Interviewer: The target is a four helix bundle protein from Cytophagales.

Its sequence is: MDDLEKRLKMFMLRCVKVCRTLPKEYEAQHFAHQLIRSSSSAAANFRAVRRGRSQKEFFAKLSVTLEELDESLFWLETIVFTEIVPERRLKELIDEGYQVLKILSKSRKTVSD

The starting binder is: MLSREEEIADILIEYLKAIAKKGGLKRAKKDVQFFLELMSAYAKNGSTESARRRFKRLKKYFVKRVKRLLEDYEEERR

Here is the predicted structure of the unmutated complex.
Amino acid sequence: MDDLEKRLKMFMLRCVKVCRTLPKEYEAQHFAHQLIRSSSSAAANFRAVRRGRSQKEFFAKLSVTLEELDESLFWLETIVFTEIVPERRLKELIDEGYQVLKILSKSRKTVSD
Amino acid sequence: MLSREEEIADILIEYLKAIAKKGGLKRAKKDVQFFLELMSAYAKNGSTESARRRFKRLKKYFVKRVKRLLEDYEEERR
Repeated sequence: MDDLEKRLKMFMLRCVKVCRTLPKEYEAQHFAHQLIRSSSSAAANFRAVRRGRSQKEFFAKLSVTLEELDESLFWLETIVFTEIVPERRLKELIDEGYQVLKILSKSRKTVSD
Repeated sequence: MLSREEEIADILIEYLKAIAKKGGLKRAKKDVQFFLELMSAYAKNGSTESARRRFKRLKKYFVKRVKRLLEDYEEERR
């Protein structure tokens, strides 16, 4: 779990870095704003998971983390498909996002049992 | 007030309007197909049941807005 907080923070920071390089055109900036919001929310909610005082609070914060990470991956794939950024540039970031998603999804399932 | 999924659908519609203006309706329809495929994938394979429901709702709102966009575009042609 300790490494996951760092990985999600780094994922968010890499999303911010990608957004800085996007064209200033209206549509690219729309997608960038959404990606920054969702990735930042995922990182922040997971930090709160580490500091939760109850199993109920833990489960709720982890659930939000997963939903925001899913949305982040949706925006990254949208940016690739619309050809704003070539796939090769984002492939590693997207793969990292899915890896973290799998781990967090398993953690959430364990807590719900 | 608008749900998050309605906000996302609106964002994608604004993108499609911009693409249709620059590249025509054929280009916009291609992107619609991609968005539908992506939303379907997340509705089926999302990490939680809540996420799968979110993307199912997103797809519903998006389809409704696309139909309205296409109807408006056809009225302007004539």

Designer: However believable they seem, all the structures and binding effects here are predicted, not measured.

Interviewer: What does R4L, in the binder's first helix, do?

Designer: Computed binding goes down sharply. R4 hydrogen-bonds to target Q34 and forms a salt bridge with E71, while resting against the like-charged R37. Leucine can make neither polar bond, which may be why the mutant has no reliable placement on the target.

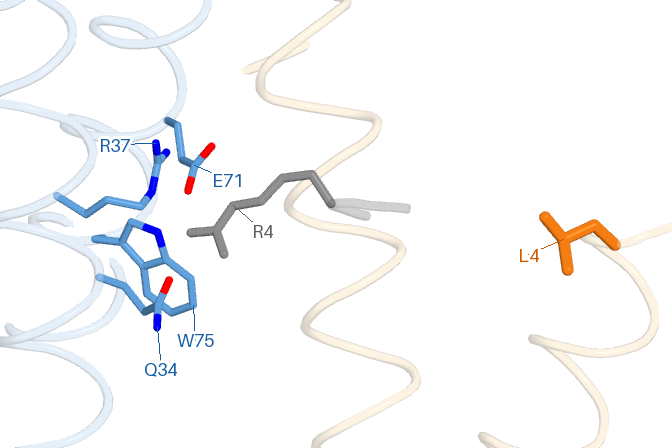
R4L is overlaid on the earlier pose, with the old side chain gray, the new one orange, and target Q34, R37 and E71 blue. Dashes in these pictures mark polar contacts in a single prediction; the text counts only contacts that most of the models share.

Interviewer: And L38I, in the second helix?

Designer: It is strongly disfavored by the calculation. L38 lies against target F74 and E77, and with isoleucine the binder's position becomes uncertain. Both are hydrophobic, so branching closer to the backbone probably spoils the fit.

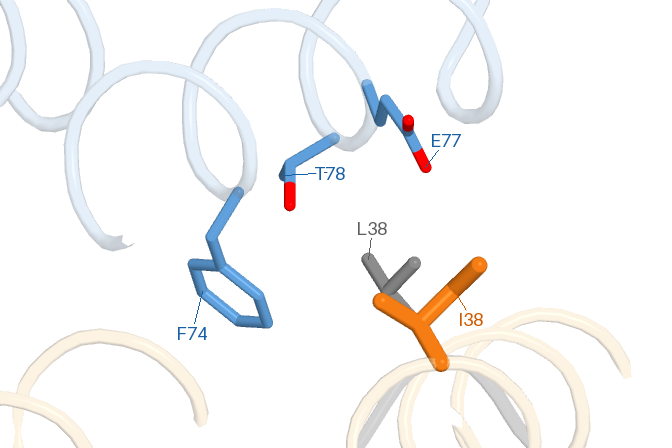
L38I is overlaid on the earlier pose beside target F74, E77 and T78.

Interviewer: What about Y15F in the first helix with A51Q in the third?

Designer: The modelled interaction gets much weaker, and no dependable complex emerges. Y15 contacts target E27, F31 and T82, while A51 just grazes target E67 and D70. The missing hydroxyl or crowding by glutamine could be responsible.

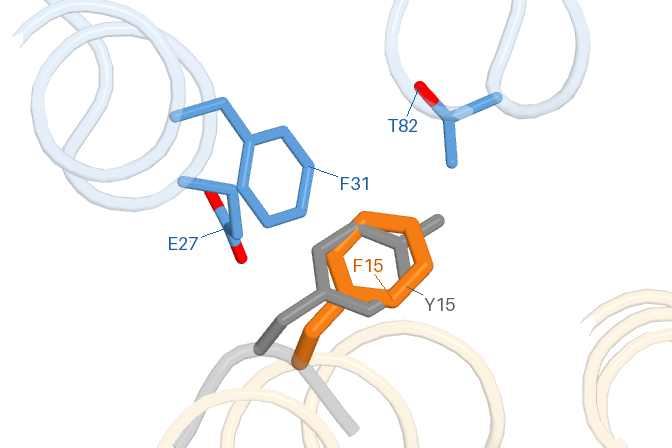
Y15F is shown with target E27, F31 and T82.

Interviewer: How does the pair R4W and S47W fare?

Designer: Computed binding falls steeply, leaving no clear docking arrangement. S47, in a binder loop, touches target L66 and L101 and hydrogen-bonds to D70 through both backbone and side chain. Tryptophan may be too large there, though the mutant also gives up R4's charge.

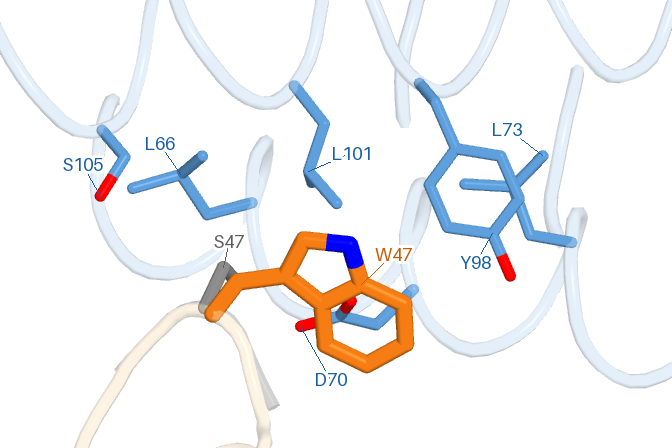
S47W is overlaid on the earlier pose near target L66, D70 and L101.

Interviewer: What if the second helix takes F35L and L38F?

Designer: The calculation heavily disfavors that and cannot place the binder reliably. F35 meets target T78, and L38 meets target F74 and E77. The swap preserves composition, suggesting that shape matters at one or both sites.

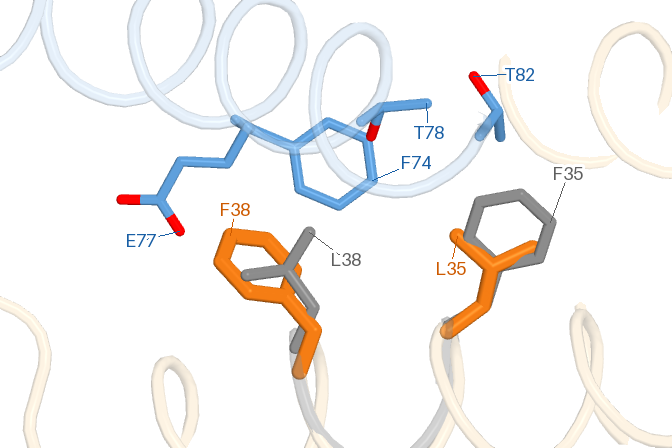
F35L and L38F are overlaid on the earlier pose with target F74, E77 and T78.

Interviewer: What happens with A51S?

Designer: Computed binding goes up greatly. Where alanine only brushes the target, serine hydrogen-bonds to target D70. A small hydroxyl donor seems to suit this carboxylate, adding a bond with little extra bulk. This mutant becomes the working design.

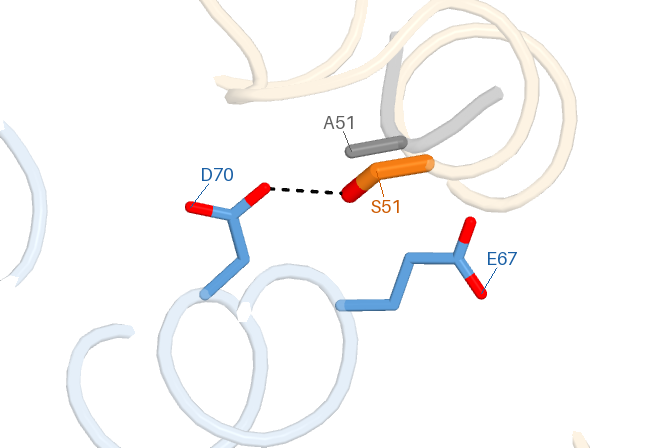
A51S is shown with target E67 and D70.

Interviewer: On that background, what about I19L in the first helix and Y42W in the second?

Designer: The modelled interaction becomes far weaker, with no trustworthy arrangement. I19 has no lasting target contact, but Y42 sits against target D70, L73 and F74 and hydrogen-bonds to Y98. Trading its phenol for a larger indole is the likelier cause, though neither substitution is isolated.

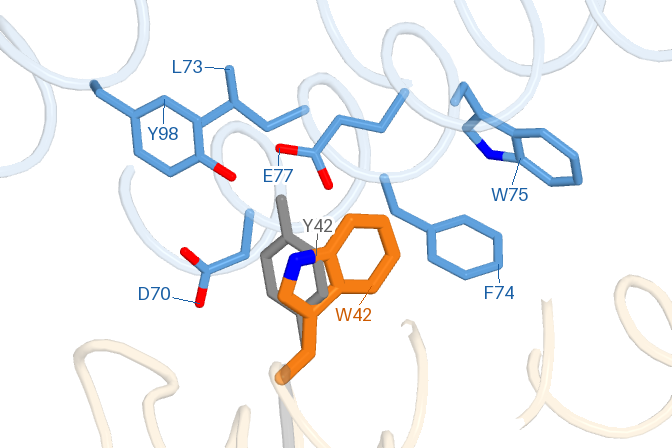
Y42W is overlaid on the earlier pose among target D70, L73, F74 and Y98.

Interviewer: And A18S, in the first helix, together with S47E?

Designer: Computed binding drops a long way. S18 adds a hydrogen bond to target E27, but E47 loses serine's bonds to target D70 and the L66 backbone, touching only L101. Binder T48 also loses its bond to target E67. A carboxylate near D70 plausibly repels the loop.

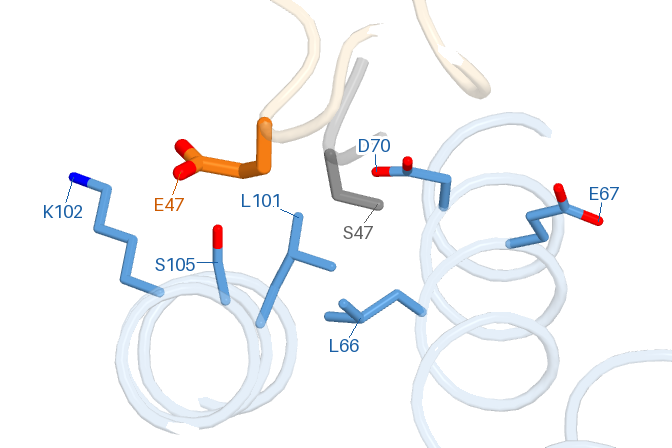
S47E is shown with target L66, E67, D70 and L101.

Interviewer: What does R4L do alongside R54H in the third helix?

Designer: The pair is strongly disfavored by the calculation, and the binding geometry is unresolved. Both arginines form salt bridges with target E71, which leucine and a mostly neutral histidine are unlikely to replace. R4L already does poorly alone, so the share of R54H is unknown.

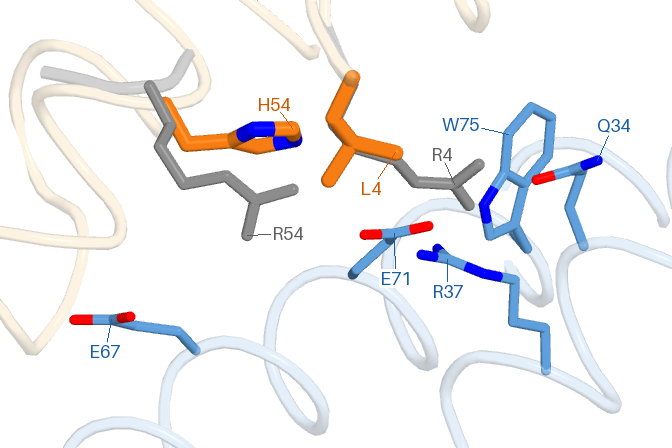
R4L and R54H are overlaid on the earlier pose near target Q34, R37, E67 and E71.

Interviewer: How about R27K, in the second helix?

Designer: The modelled interaction weakens greatly. R27 only skims target T82, and lysine makes no persistent contact. Elsewhere, binder A18, K30 and F34 lose contact with target E27, F81 and T78 respectively, while binder L12 gains target F74. The local contacts don't explain so large an effect.

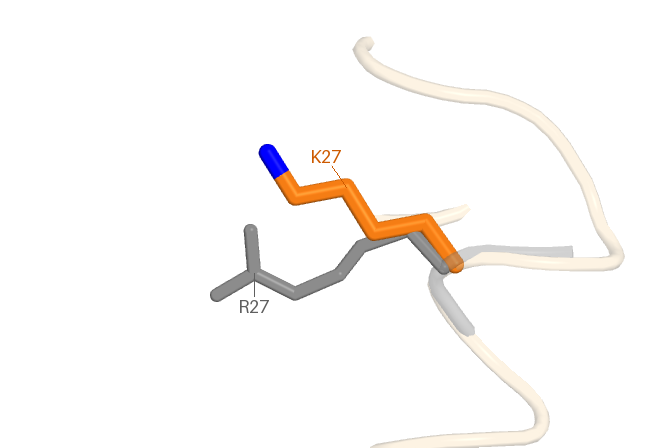
R27K is shown with the old binder overlaid on the new pose and no target residue near enough to draw.

Interviewer: And F34Q with M39V, in the same helix?

Designer: Computed binding is much lower. F34 rests on target T78 and F81, whereas glutamine scarcely reaches F81. Valine keeps methionine's contact with target F74. Lost aromatic packing is a reasonable explanation, but either substitution could contribute.

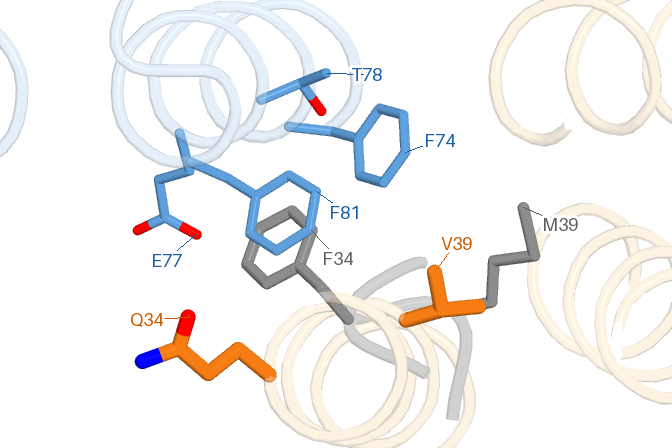
F34Q and M39V are shown with target F74, T78 and F81.

Interviewer: What comes of L12F in the first helix and D31E in the second?

Designer: The modelled interaction gets weaker. F12 keeps leucine's contacts with target F31 and W75 and adds F74 and T78, while E31 still meets target F81. However, binder A18, K30 and F34 lose contacts, so the larger ring may gain its packing at their expense.

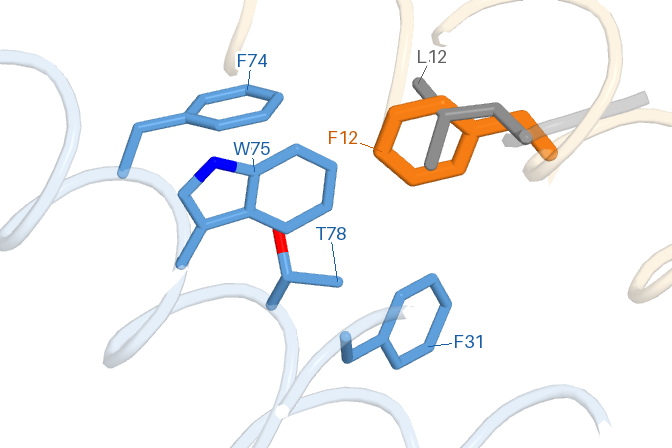
L12F is shown among target F31, F74, W75 and T78.

Interviewer: What about M39H alone?

Designer: The calculation disfavors it by a wide margin and finds no convincing complex. Flexible, nonpolar M39 lies against target F74, and a rigid, more polar imidazole probably fits that surface poorly.

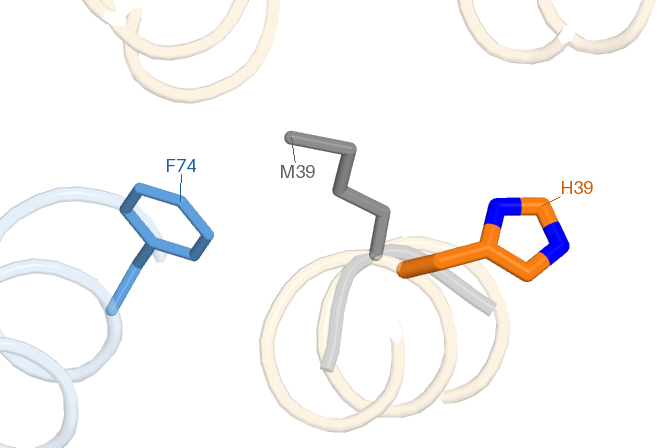
M39H is overlaid on the earlier pose beside target F74.

Interviewer: And R4P with S51A?

Designer: Computed binding plunges, and the binder's placement is uncertain. Alanine removes the hydroxyl that bonds to target D70. Proline cannot make arginine's bonds to target Q34 and E71, and may alter the start of the helix. Both substitutions plausibly contribute.

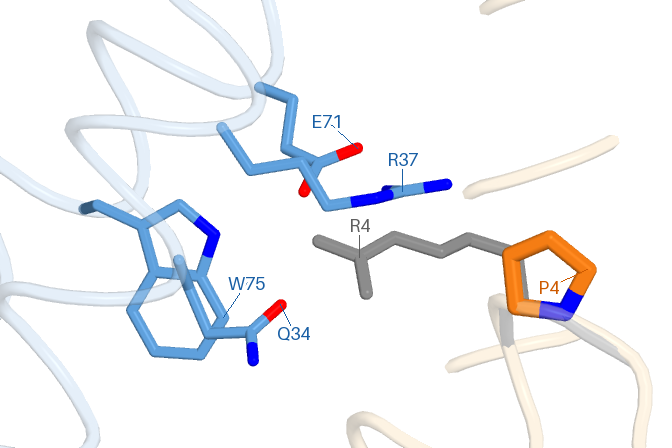
R4P is overlaid on the earlier pose near target Q34, R37 and E71.

Interviewer: How do I8K, in the first helix, and D31I fare?

Designer: The modelled interaction gets stronger. K8 keeps isoleucine's contact with target W75 and adds a salt bridge to E71, despite lying near R37. I31 meets target F81 as aspartate does, but offers the ring a nonpolar surface. Binder R54 also gains a salt bridge to target E67, while S47 loses its bond to the target L66 backbone. Either substitution could drive the gain, and both join S51 in the working design.

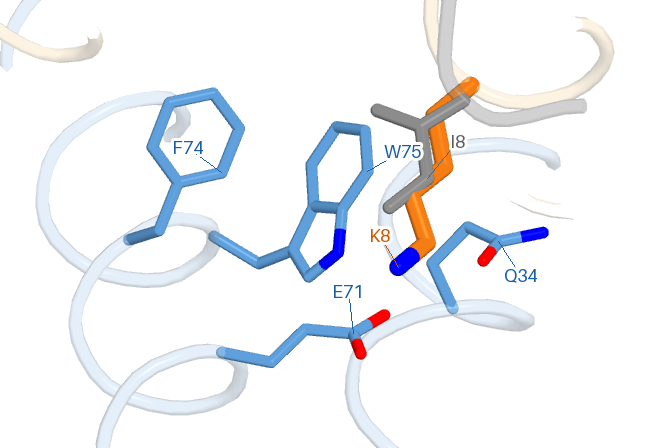
I8K is shown with target Q34, E71, F74 and W75.

Interviewer: What does A18S do by itself?

Designer: Computed binding is essentially unchanged, so alanine stays. Either residue only brushes target E27. That points to S47E as the problem in the earlier pair, although the background now differs.

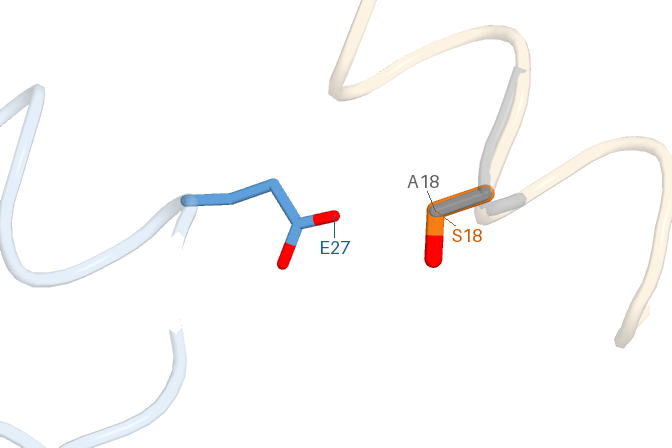
A18S is shown beside target E27.

Interviewer: And Y15F combined with A41R in the second helix?

Designer: The modelled interaction stays about level, and neither is kept. F15 retains the contacts with target E27, F31 and T82. A41 has no regular partner, whereas R41 forms a salt bridge with target E77, but binder I31 loses target F81. The tyrosine hydroxyl looks dispensable, casting suspicion on A51Q earlier, though opposing effects could cancel here.

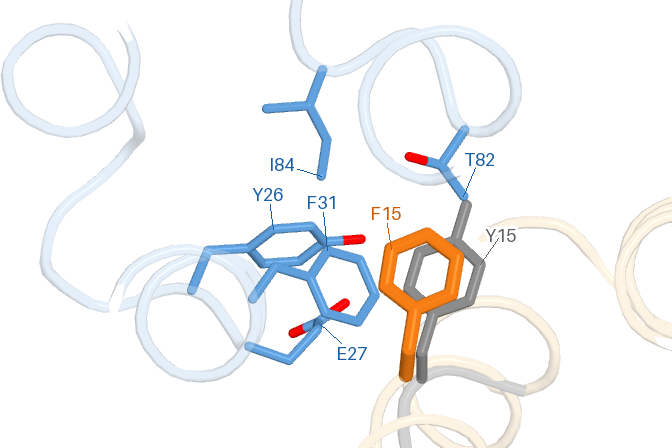
Y15F is shown with target Y26, E27, F31 and T82.

Interviewer: Which design comes out best overall?

Designer: The one carrying I8K, D31I and A51S. Its computed binding is far above that of the start, and its interface is predicted with confidence.

Its sequence is: MLSREEEKADILIEYLKAIAKKGGLKRAKKIVQFFLELMSAYAKNGSTESSRRRFKRLKKYFVKRVKRLLEDYEEERR

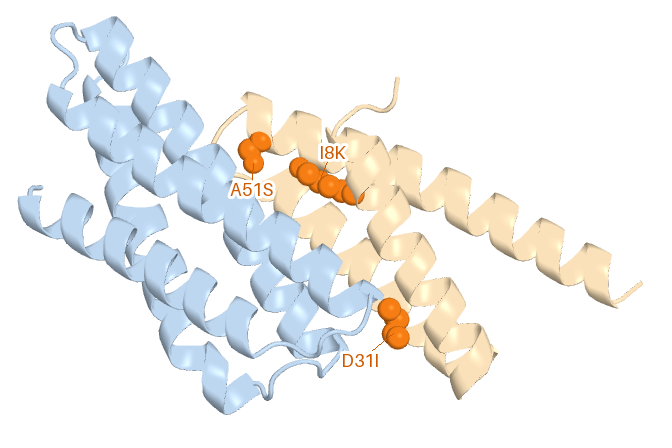
The whole final complex shows the target in pale blue and the binder in pale orange, with I8K, D31I and A51S as orange spheres.

Interviewer: So what does this target want from a binder?

Designer: The predictions favor small hydrogen-bond donors facing target D70, namely serines at binder positions 47 and 51, with the clearest evidence at 51. They also favor positive side chains around target E67 and E71. Binder R54 and K8 supply those salt bridges in the final design, where R4 rests against target R37.

The target's aromatic surface of F31, F74, W75 and F81 appears to need closely fitted hydrophobic partners. On the binder, these are L12, a ring at 15, I31, F34, L38, M39 and Y42, whose hydroxyl reaches target E77 and Y98. Binder F35 covers neighboring target T78.

The calculation disfavors leucine at binder position 4, isoleucine at 38, histidine at 39 and, for unclear reasons, lysine at 27. Paired substitutions also suggest avoiding bulk at 12, 42, 47 and 51, negative charge at 47, and a polar residue at 34. An added contact does not guarantee stronger predicted binding, particularly when others are lost along with it.